The target is a ubiquitin-like domain-containing protein from Candidatus Kentron sp. TC.

Target sequence (residues written without a prefix): MANEEIKVTLVVPPNDQHIEIELDNSFRPGEIINNLIQEDILPSIQEGYRLAIKGGNELMDRPISEQGVIVGSVLRVLPNTDAGAGLWLIFELFV

Starting antibody Fv (heavy chain H: and light chain L:, each numbered sequentially): VH: EVQLVESGGGLVQPGGSLRLSCAASGFTFSSFVMHWVRQAPGKGLEWVASIDPEDGDTYYADSVKGRFTISADTSKNTAYLQMNSLRAEDTAVYYCARALIRIKGRYSRIFGYWGQGTLVTVSS VL: DIQMTQSPSSLSASVGDRVTITCRASQSISNKLAWYQQKPGKAPKLLIYSASTLQSGVPSRFSGSRSGTDFTLTISSLQPEDFATYYCQQSYSSSLTFGQGTKVEIK

A model of the two together, with the target as the first chain:
């Protein structure tokens, strides 16, 4: 299957900021997260992050195109801790 | 798929001018910063110029400021490098390159996609 | 401009060898460093960005690391297709700069 460039929207902590990105559909969730950290959109944290389709499944370490991500998809960035809500509170205290 | 095709290279005398083109396809051209990078024969890579087609911001290496102009025509999905007052040291293969990823509101400086290059030879 | 100094300028190695190439920035550039591979007559290919993140499709034998302003590209077990020239590039400032390159040759 040929690689395609797709536009998606990320919902990013702590304030559920919506960020539009355009990328090759072969990107893996970790690569997307690393680019957000590179661009100072996300802080680097020891626990790391994961992606999920908004209202749907968490994405595994495979190309996003293999997991139902298409043009116009909305993906949520989530901290990897069981303190997902707690990490949001931590962000609120420091922002 | 992302494709970048350079054209317009050739032989030119010192002091002459040449315009390079980079025809782009497979992505939203106006969203991505475009770059020119050159490589003199047997030498390393040297960044030349960049343009953000969305707002028109341009950046140049000191070695080419005042002589080269980068531009973009979003209706043609093409970036250009206008080279004036050419010198022997401008002899190189010129590559166009696109940023790896677009994140709205950010300027990516990672060369994720490259064309095949076009040779410019400046010789009397 | 931020100067990027690569070492060595060239090296000879055998298939299976561990190869290490270093790049030093003249100032702090955070993790904003990329590595490229270039074979003769071909355009460069992105290998690593953000100092240690592998580009999609790059073999896991390639890795990158950072210590302060020193950056390292490592090839854990050199393969025949890895004989090439490698460049680092800082992505920190709007005035982009490359290292001078490291040629990896067959011993």
């Amino acid at each position: 299957m040929a690689n395609e460039e797709i536009k998606v929207t990320l919902v990013v902590p702590p304030n559920d900021q919506h960020i539009e990105i355009e990328l090759d559909n072969s990107f893996r969730p970790g690569e997307i997260i690393n680019n957000l950290i590179q661009e100072d959109i996300l802080p680097s944290i020891q626990e790391g992050y994961r992606l999920a389709i908004k209202g749907g499944n968490e994405l595994m370490d495979r190309p996003i195109s293999e997991q139902g991500v298409i043009v116009g998809s909305v993906l949520r960035v989530l901290p990897n801790t069981d303190a997902g809500a707690g990490l949001w509170l931590i962000f609120e205290l420091f922002v | 798929e992302v494709q970048l095709v350079e054209s317009g290279g050739g032989l030119v005398q010192p002091g002459g001018s040449l315009r390079l083109s980079c025809a782009a396809s497979g992505f939203t051209f106006s969203s991505f910063v475009m770059h020119w990078v050159r490589q003199a024969p047997g030498k390393g890579l040297e960044w030349v110029a960049s343009i953000d087609p969305e707002d028109g911001d341009t950046y140049y290496a000191d070695s080419v400021k005042g002589r080269f102009t980068i531009s973009a025509d979003t209706s043609k999905n093409t970036a250009y490098l206008q080279m004036n007052s050419l010198r022997a040291e401008d002899t190189a293969v010129y590559y166009c390159a696109r940023a790896l990823i677009r994140i709205k509101g950010r300027y990516s400086r990672i060369f994720g996609y490259w064309g095949q290059g076009t040779l410019v030879t400046v010789s009397s | 401009d931020i100067q990027m100094t690569q070492s060595p300028s060239s090296l000879s190695a055998s298939v299976g060898d561990r190869v290490t190439i270093t790049c030093r920035a003249s100032q702090s550039i955070s993790n904003k460093l990329a590595w490229y591979q270039q074979k003769p007559g071909k355009a460069p290919k992105l290998l690593i960005y953000s100092a240690s993140t592998l580009q999609s499709g790059v073999p896991s034998r390639f890795s990158g690391s950072r210590s302060g302003t020193d950056f390292t590209l490592t090839i854990s077990s050199l393969q025949p297709e890895d004989f090439a020239t490698y460049y680092c590039q800082q992505s920190y400032s709007s005035s982009l700069t490359f290292g001078q390159g490291t040629k990896v040759e067959i011993k």

All the structures and binding effects here came from computation, and none was measured.

## Mutant 1: H:S31N + H:K104R + H:R106N

In the starting design, our first baseline, H:Ser31 grazed Glu22. Over in CDR-H3, H:Lys104 lay against Glu20 and formed a backbone-to-backbone hydrogen bond with it. H:Arg106 hydrogen-bonded to the Glu39 backbone and rested against Glu39 and Ile41.

The modeling suggested that these swaps greatly loosened binding. The mutant could not be placed reliably on the target, so there were no new contacts to read and no way to single out one swap.

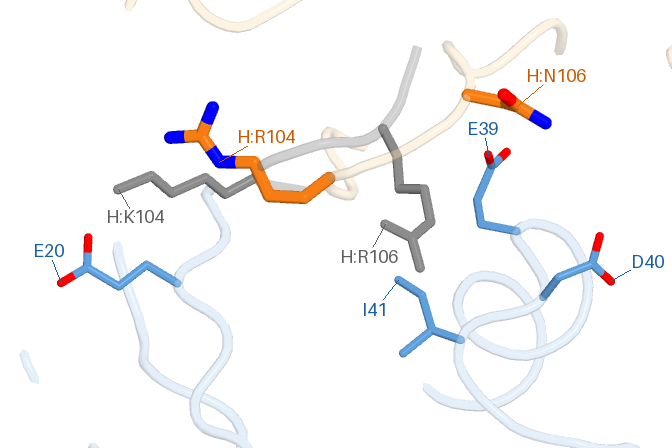
H:R106N and H:K104R near Glu20, Glu39, Asp40 and Ile41, with old side chains in gray, new ones in orange and target residues in blue. Here and below, any dashes link polar atoms that lie close in one sampled model; the text counts only contacts that most of the models share.

## Mutant 2: H:F111L

H:Phe111, near the end of CDR-H3, had no consistent contact with the target. On this prediction, replacing it with leucine left binding about the same. Leucine made no lasting contact either, and a smaller hydrophobic residue apparently served as well as the ring. The baseline stayed unchanged.

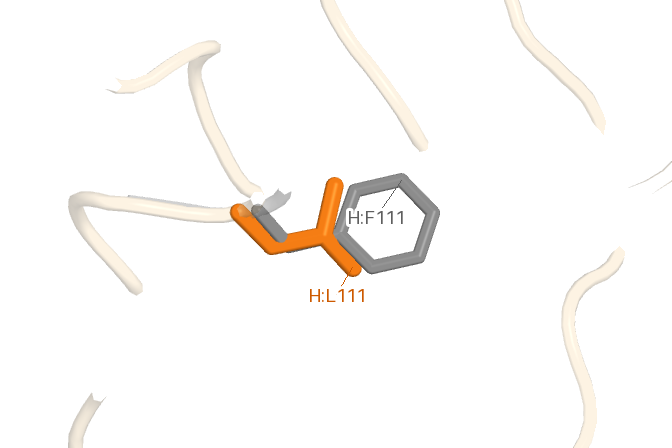
H:F111L, with no target residue close enough to be drawn.

## Mutant 3: H:I110T

Next door, H:Ile110 also lacked a regular partner on the target. The threonine mutant was predicted to bind less tightly than the baseline and was dropped.

Threonine actually gained a hydrogen bond to Gln38, so the contacts don't explain the loss. Perhaps isoleucine's hydrophobic bulk helped support the loop.

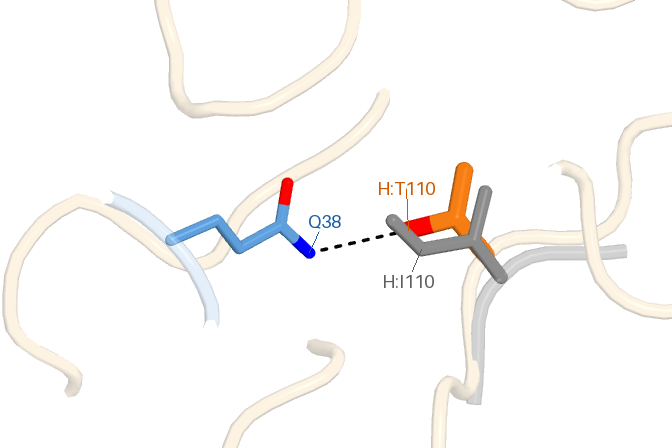
H:I110T beside the target's Gln38.

## Mutant 4: L:K32Y

L:Lys32, in CDR-L1, formed a salt bridge with Asp40, leaned against Gln38 and hydrogen-bonded to the Gln38 backbone. Swapping it for tyrosine badly hurt computed binding.

Tyrosine preserved the Gln38 interactions but offered Asp40 only a neutral hydrogen bond, and L:Tyr49 lost its packing against Asn35. The missing positive charge beside acidic Asp40 was a likely cause. Lysine stayed.

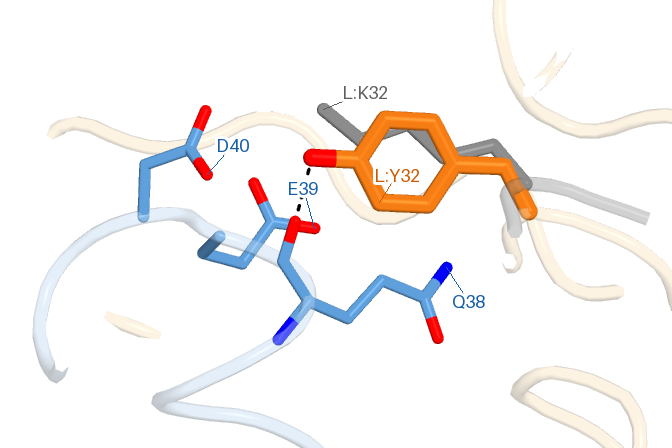
L:K32Y with Gln38, Glu39 and Asp40.

## Mutant 5: H:R102A

H:Arg102, in CDR-H3, made a salt bridge with Glu20 and lay against Glu22, while its backbone hydrogen-bonded to that of Glu22. The alanine mutant outperformed the baseline in predicted binding and became the new baseline.

Only the backbone bond remained. That suggested the main chain did the essential work here, pairing with a target strand. The contacts don't show why shedding a salt bridge helped, though an exposed ion pair can return little once the costs of displacing water and immobilizing a long side chain are paid.

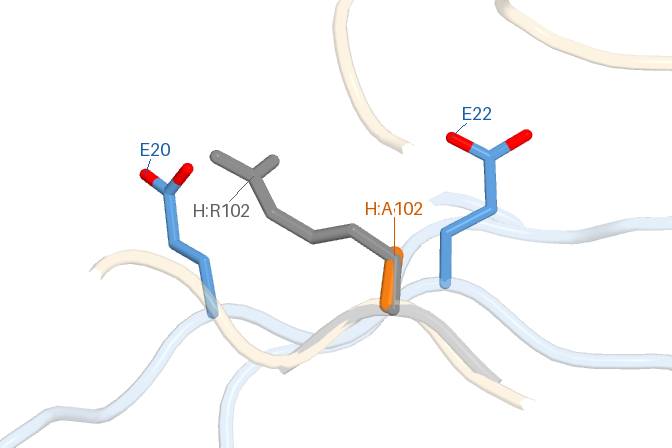
H:R102A alongside Glu20 and Glu22.

## Mutant 6: H:Y113T

H:Tyr113, at the base of CDR-H3, only brushed Glu5 and Asp24. With threonine in its place, predicted affinity fell sharply, and the swap was discarded.

Threonine had no steady hold on the target, while L:Thr53 picked up contact with Glu31. Losing such light contacts hardly accounted for the drop. Tyrosine may have braced the loop, or its reach toward the acidic residues may have mattered more than it appeared.

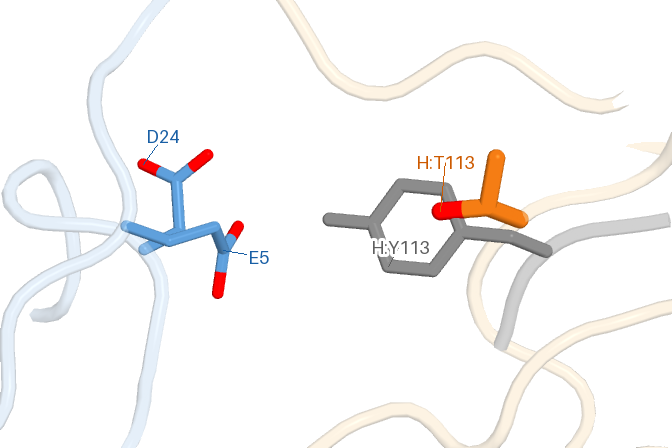
H:Y113T near Glu5 and Asp24.

## Mutant 7: H:A102R + H:K104G + L:K32Y

H:Ala102 and H:Lys104 paired through their backbones with Glu22 and Glu20, respectively, and L:Lys32 held Gln38 and Asp40. The modeling indicated that this combination loosened binding severely, and it was not kept.

No trustworthy bound arrangement emerged. Each of L:K32Y and the return to arginine reversed something the earlier comparisons favored. Glycine might also have made the strand pairing too flexible, but its effect was not isolated.

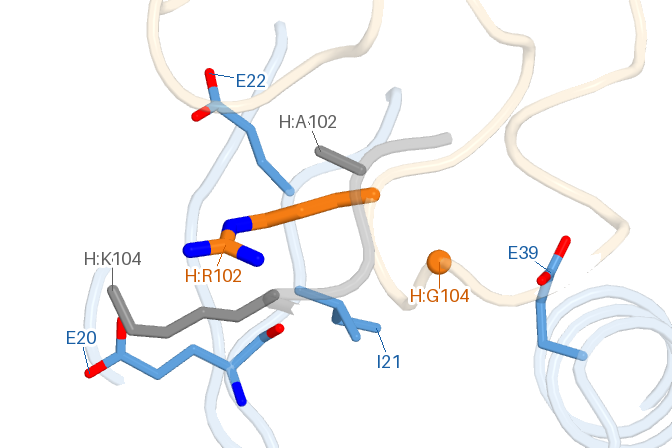
H:A102R and H:K104G laid onto the earlier design's pose, with Glu20, Ile21, Glu22 and Glu39.

## Mutant 8: H:I101N

H:Ile101, in CDR-H3, nestled against Leu23 and Asn35, where a target strand meets a helix. On this prediction, asparagine made binding much weaker, so isoleucine stayed.

The mutant had no dependable position on the target. A polar amide was probably a poor substitute for a hydrocarbon side chain covering Leu23.

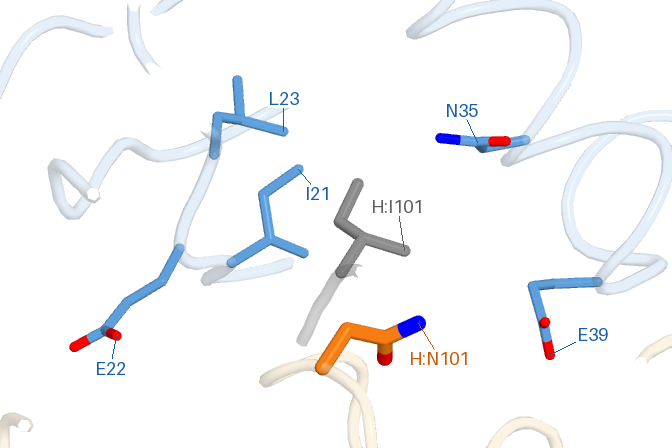
H:I101N among Ile21, Glu22, Leu23, Asn35 and Glu39.

## Mutant 9: H:F32Y

H:Phe32, in CDR-H1, rested against Glu22. The tyrosine mutant was modeled to bind about as tightly as the baseline and was not adopted.

Tyrosine kept that packing and added hydrogen bonds to Glu5 and to the backbones of Glu22 and Leu23. These may simply have replaced bonds the same groups would otherwise make with water, leaving little net gain.

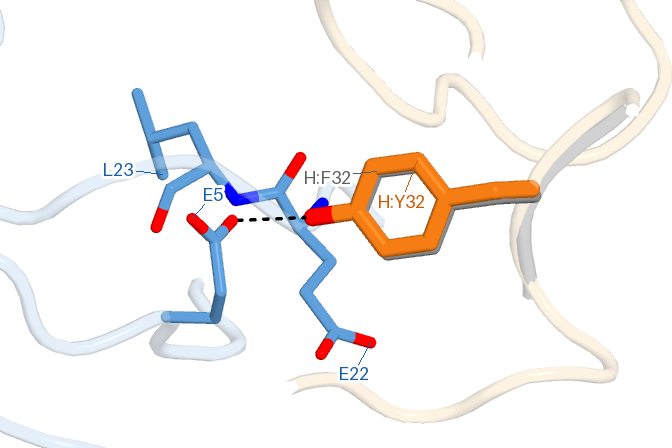
H:F32Y with Glu5, Glu22 and Leu23.

## Mutant 10: H:A102T + H:K104R + L:S91G

This set changed H:Ala102 and H:Lys104, the backbone partners of Glu22 and Glu20, along with L:Ser91 in CDR-L3, which hydrogen-bonded to Gln38. Together the swaps did great harm to computed binding and were rejected.

The complex was too uncertain to interpret. Every mutant that replaced H:Lys104 had now ended this way, which cast suspicion on changes there, although each carried other swaps too.

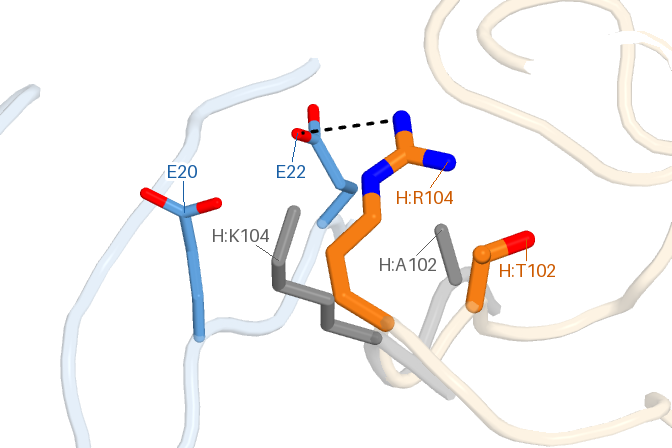
H:K104R and H:A102T opposite Glu20 and Glu22.

## Mutant 11: H:I101Q

Here glutamine replaced H:Ile101, the residue seated against Leu23 and Asn35. In predicted binding, the mutant fell far short of the baseline and was set aside.

As with asparagine, no credible complex was found. The longer amide did not rescue the position, which pointed to polarity as the problem more than reach.

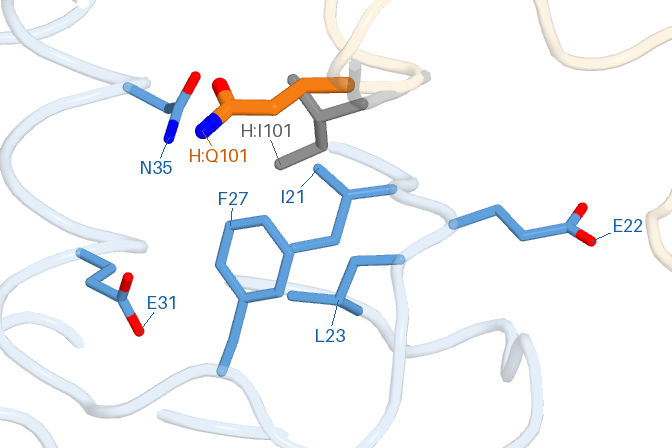
H:I101Q laid onto the earlier design's pose, with Ile21, Glu22, Leu23, Phe27, Glu31 and Asn35.

## Mutant 12: H:L100N

H:Leu100, in CDR-H3, made a hydrophobic contact with Phe27. With asparagine there, predicted affinity increased, and this mutant became the baseline.

Asparagine traded Phe27 for a hydrogen bond to Asn35. Elsewhere, H:Ser108 gained a hydrogen bond to Glu39, and L:Tyr49 settled against Asn34 and Gln38. H:Arg106 lost its packing against Glu39, and L:Thr53 its bond to Asn34. An amide plausibly suited this polar helix face, though the benefit may have come from the wider resettling.

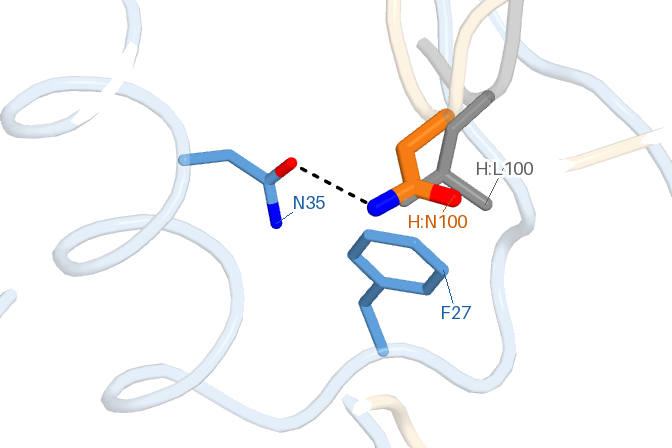
H:L100N near Phe27 and Asn35.

## Mutant 13: L:K32R

In this baseline, L:Lys32 had its salt bridge to Asp40 and its hydrogen bond to the Gln38 backbone. The modeled complex suggested that arginine loosened binding, so the swap was not kept.

Arginine retained the salt bridge and lay against Gln38, but the backbone bond was gone. Charge alone was apparently not enough, and in this setting the bulkier tip may have been poorly aligned.

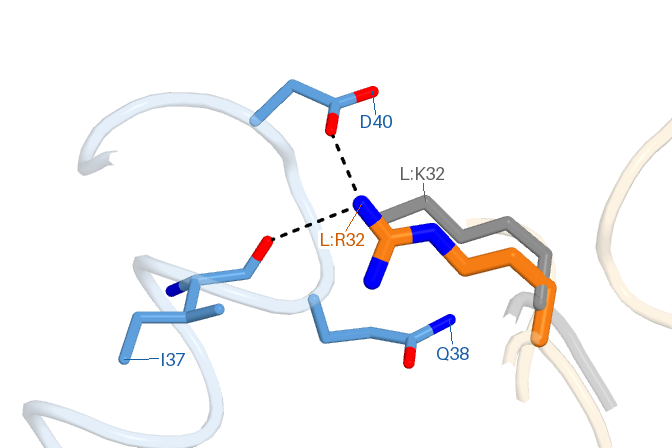
L:K32R with Ile37, Gln38 and Asp40.

## Mutant 14: L:Y49W

L:Tyr49, a framework residue, lay across Asn34, Asn35 and Gln38 and hydrogen-bonded to Asn35. On this prediction, tryptophan made binding far weaker, and tyrosine stayed.

The larger ring touched Glu31, Asn34 and Asn35 but made no hydrogen bond. The bonds from H:Asn100 to Asn35 and from H:Ser108 to Glu39 also vanished, as did the contact between H:Ile110 and Gln38. Other contacts returned, including the L:Thr53 bond to Asn34, but tryptophan seemed to have disturbed the polar network along the helix.

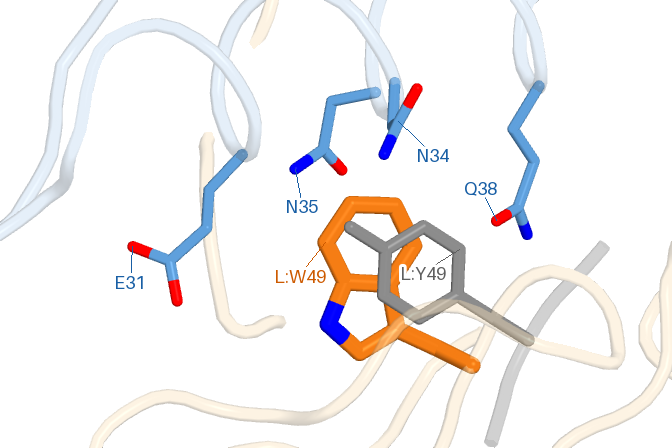
L:Y49W against Glu31, Asn34, Asn35 and Gln38.

## Mutant 15: H:F32Y + H:I101M + H:A102R

H:Phe32 rested on Glu22, H:Ala102 paired with the Glu22 backbone, and H:Ile101 now touched Leu23, Phe27 and Asn35. The triple mutant was predicted to bind about as tightly as the baseline, which remained in place.

Tyrosine hydrogen-bonded to Glu5 and the Glu22 backbone. Methionine kept isoleucine's partners and also reached the target's Ile32. Arginine held the backbone pairing and formed salt bridges with Glu20 and Glu22. Meanwhile, H:Thr28 lost its contact with Lys7 and its backbone bond to Glu22. Gains and losses may have canceled, but methionine's fit supported a hydrophobic preference at H:101.

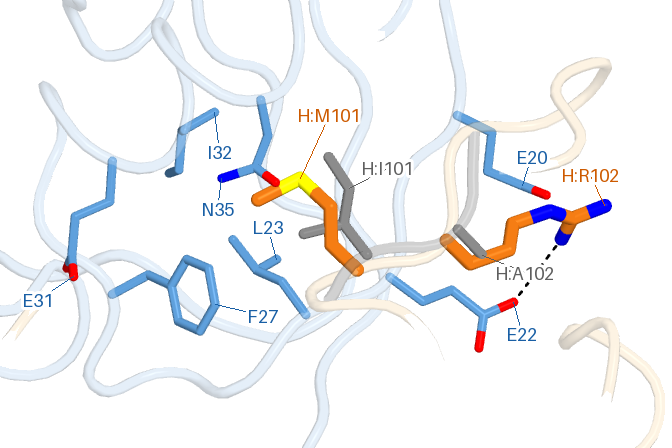
H:I101M and H:A102R with Glu20, Glu22, Leu23, Phe27, Glu31, Ile32 and Asn35.

## Mutant 16: H:S108P + H:F111L + L:K32R

H:Ser108, in CDR-H3, hydrogen-bonded to Glu39, and H:Phe111 had no steady target contact. L:Lys32 bound Asp40 and the Gln38 backbone. This combination helped computed binding and became the new baseline.

Proline only skimmed Glu39, and leucine stayed clear of the target. This time L:Arg32 kept both the salt bridge and the backbone bond while lying against Gln38. H:Tyr113 gained a hydrogen bond to Glu5, whereas H:Asn100 lost its bond to Asn35 and H:Ser31 lost one to Glu22.

On their own, in earlier baselines, H:F111L had been neutral and L:K32R unfavorable. Proline may have stiffened the loop in a shape that suited its neighbors, but it was never tested alone, so the credit belonged to the set.

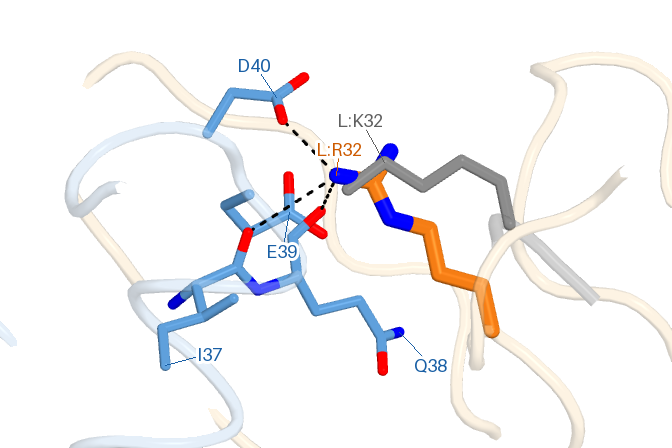
L:K32R beside Ile37, Gln38, Glu39 and Asp40.

## Mutant 17: H:S31E + L:R32P + L:T53R

H:Ser31 grazed Lys7 and Glu22, and L:Arg32 gripped Gln38 and Asp40. L:Thr53, in CDR-L2, touched Glu31 and hydrogen-bonded to Asn34. The mutant underperformed the baseline in predicted binding and was dropped.

H:Glu31 made only slight contact with Glu22, a like charge. L:Pro32 still touched Gln38 but lost the backbone bond and the Asp40 salt bridge. L:Arg53 kept the Asn34 bond without holding the target's Glu31, and L:Tyr49 lost its own bond to that glutamate. The missing salt bridge was a plausible contributor, though not separable from the rest.

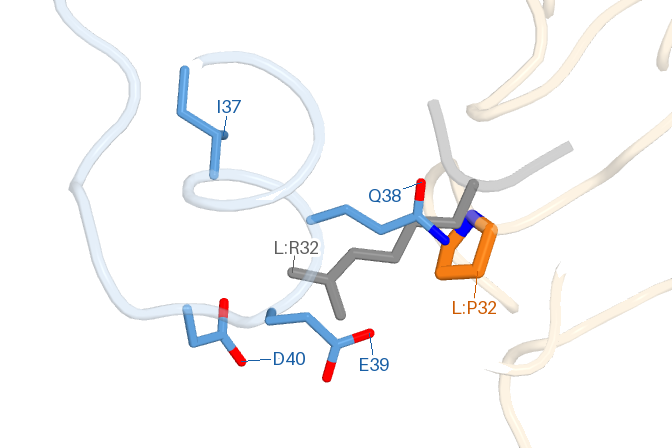
L:R32P with Ile37, Gln38, Glu39 and Asp40.

## Mutant 18: H:R106I + H:Y113F + L:S56A

H:Arg106 hydrogen-bonded to the Glu39 backbone and lay against Glu39 and Ile41. H:Tyr113 hydrogen-bonded to Glu5, and L:Ser56, in CDR-L2, to Ser26. With these swaps, predicted affinity dropped steeply, so the baseline stood.

All those hydrogen bonds disappeared. Isoleucine merely touched Glu39, phenylalanine skimmed Glu5, and alanine bonded to Glu31 through its backbone instead. H:Ile103 regained contact with Ile41, but L:Tyr49 lost its bond to Glu31. Removing polar groups across an acidic surface probably added up, with no one swap clearly responsible.

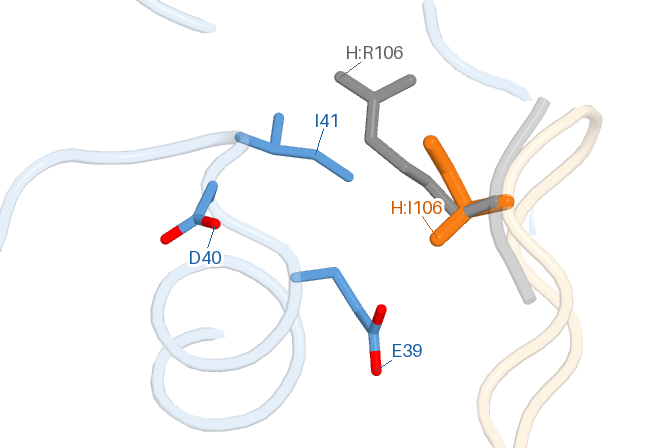
H:R106I near Glu39, Asp40 and Ile41.

## What the target wants

The best design was mutant 16, carrying H:L100N + H:R102A + H:S108P + H:F111L + L:K32R. It was predicted to bind far better than the start, with a confidently modeled interface.

Final sequence: VH: EVQLVESGGGLVQPGGSLRLSCAASGFTFSSFVMHWVRQAPGKGLEWVASIDPEDGDTYYADSVKGRFTISADTSKNTAYLQMNSLRAEDTAVYYCARANIAIKGRYPRILGYWGQGTLVTVSS VL: DIQMTQSPSSLSASVGDRVTITCRASQSISNRLAWYQQKPGKAPKLLIYSASTLQSGVPSRFSGSRSGTDFTLTISSLQPEDFATYYCQQSYSSSLTFGQGTKVEIK

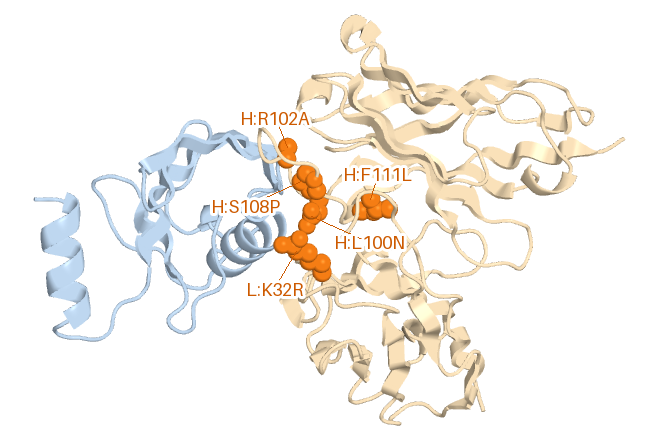
The whole final complex, with the target in pale blue, the binder in pale orange and side chains that differ from the start as orange spheres.

The predictions favored a CDR-H3 that paired its backbone with Glu20 and Glu22 through H:104 and H:102. Alanine was enough at H:102, while lysine remained the safest choice at H:104. H:101 needed a hydrophobic side chain against Leu23 and Phe27, with H:Ile103, never varied, covering Ile21 nearby. Asparagine beat leucine at H:100, although its bond to Asn35 did not persist.

Around that core, the favored contacts were largely polar. L:32 did best with a positive residue that reached both Asp40 and the Gln38 backbone, and the choice of lysine or arginine depended on the other swaps. The best design also kept H:Arg106 at Glu39, H:Arg98 and H:Tyr113 at Glu5, and L:Tyr49 along the helix.

The predictions argued against amides at H:101, threonine at H:110 or H:113, tryptophan at L:49 and neutral residues at L:32. They also warned against chasing extra hydrogen bonds and salt bridges for their own sake, since several appeared with no gain in modeled binding.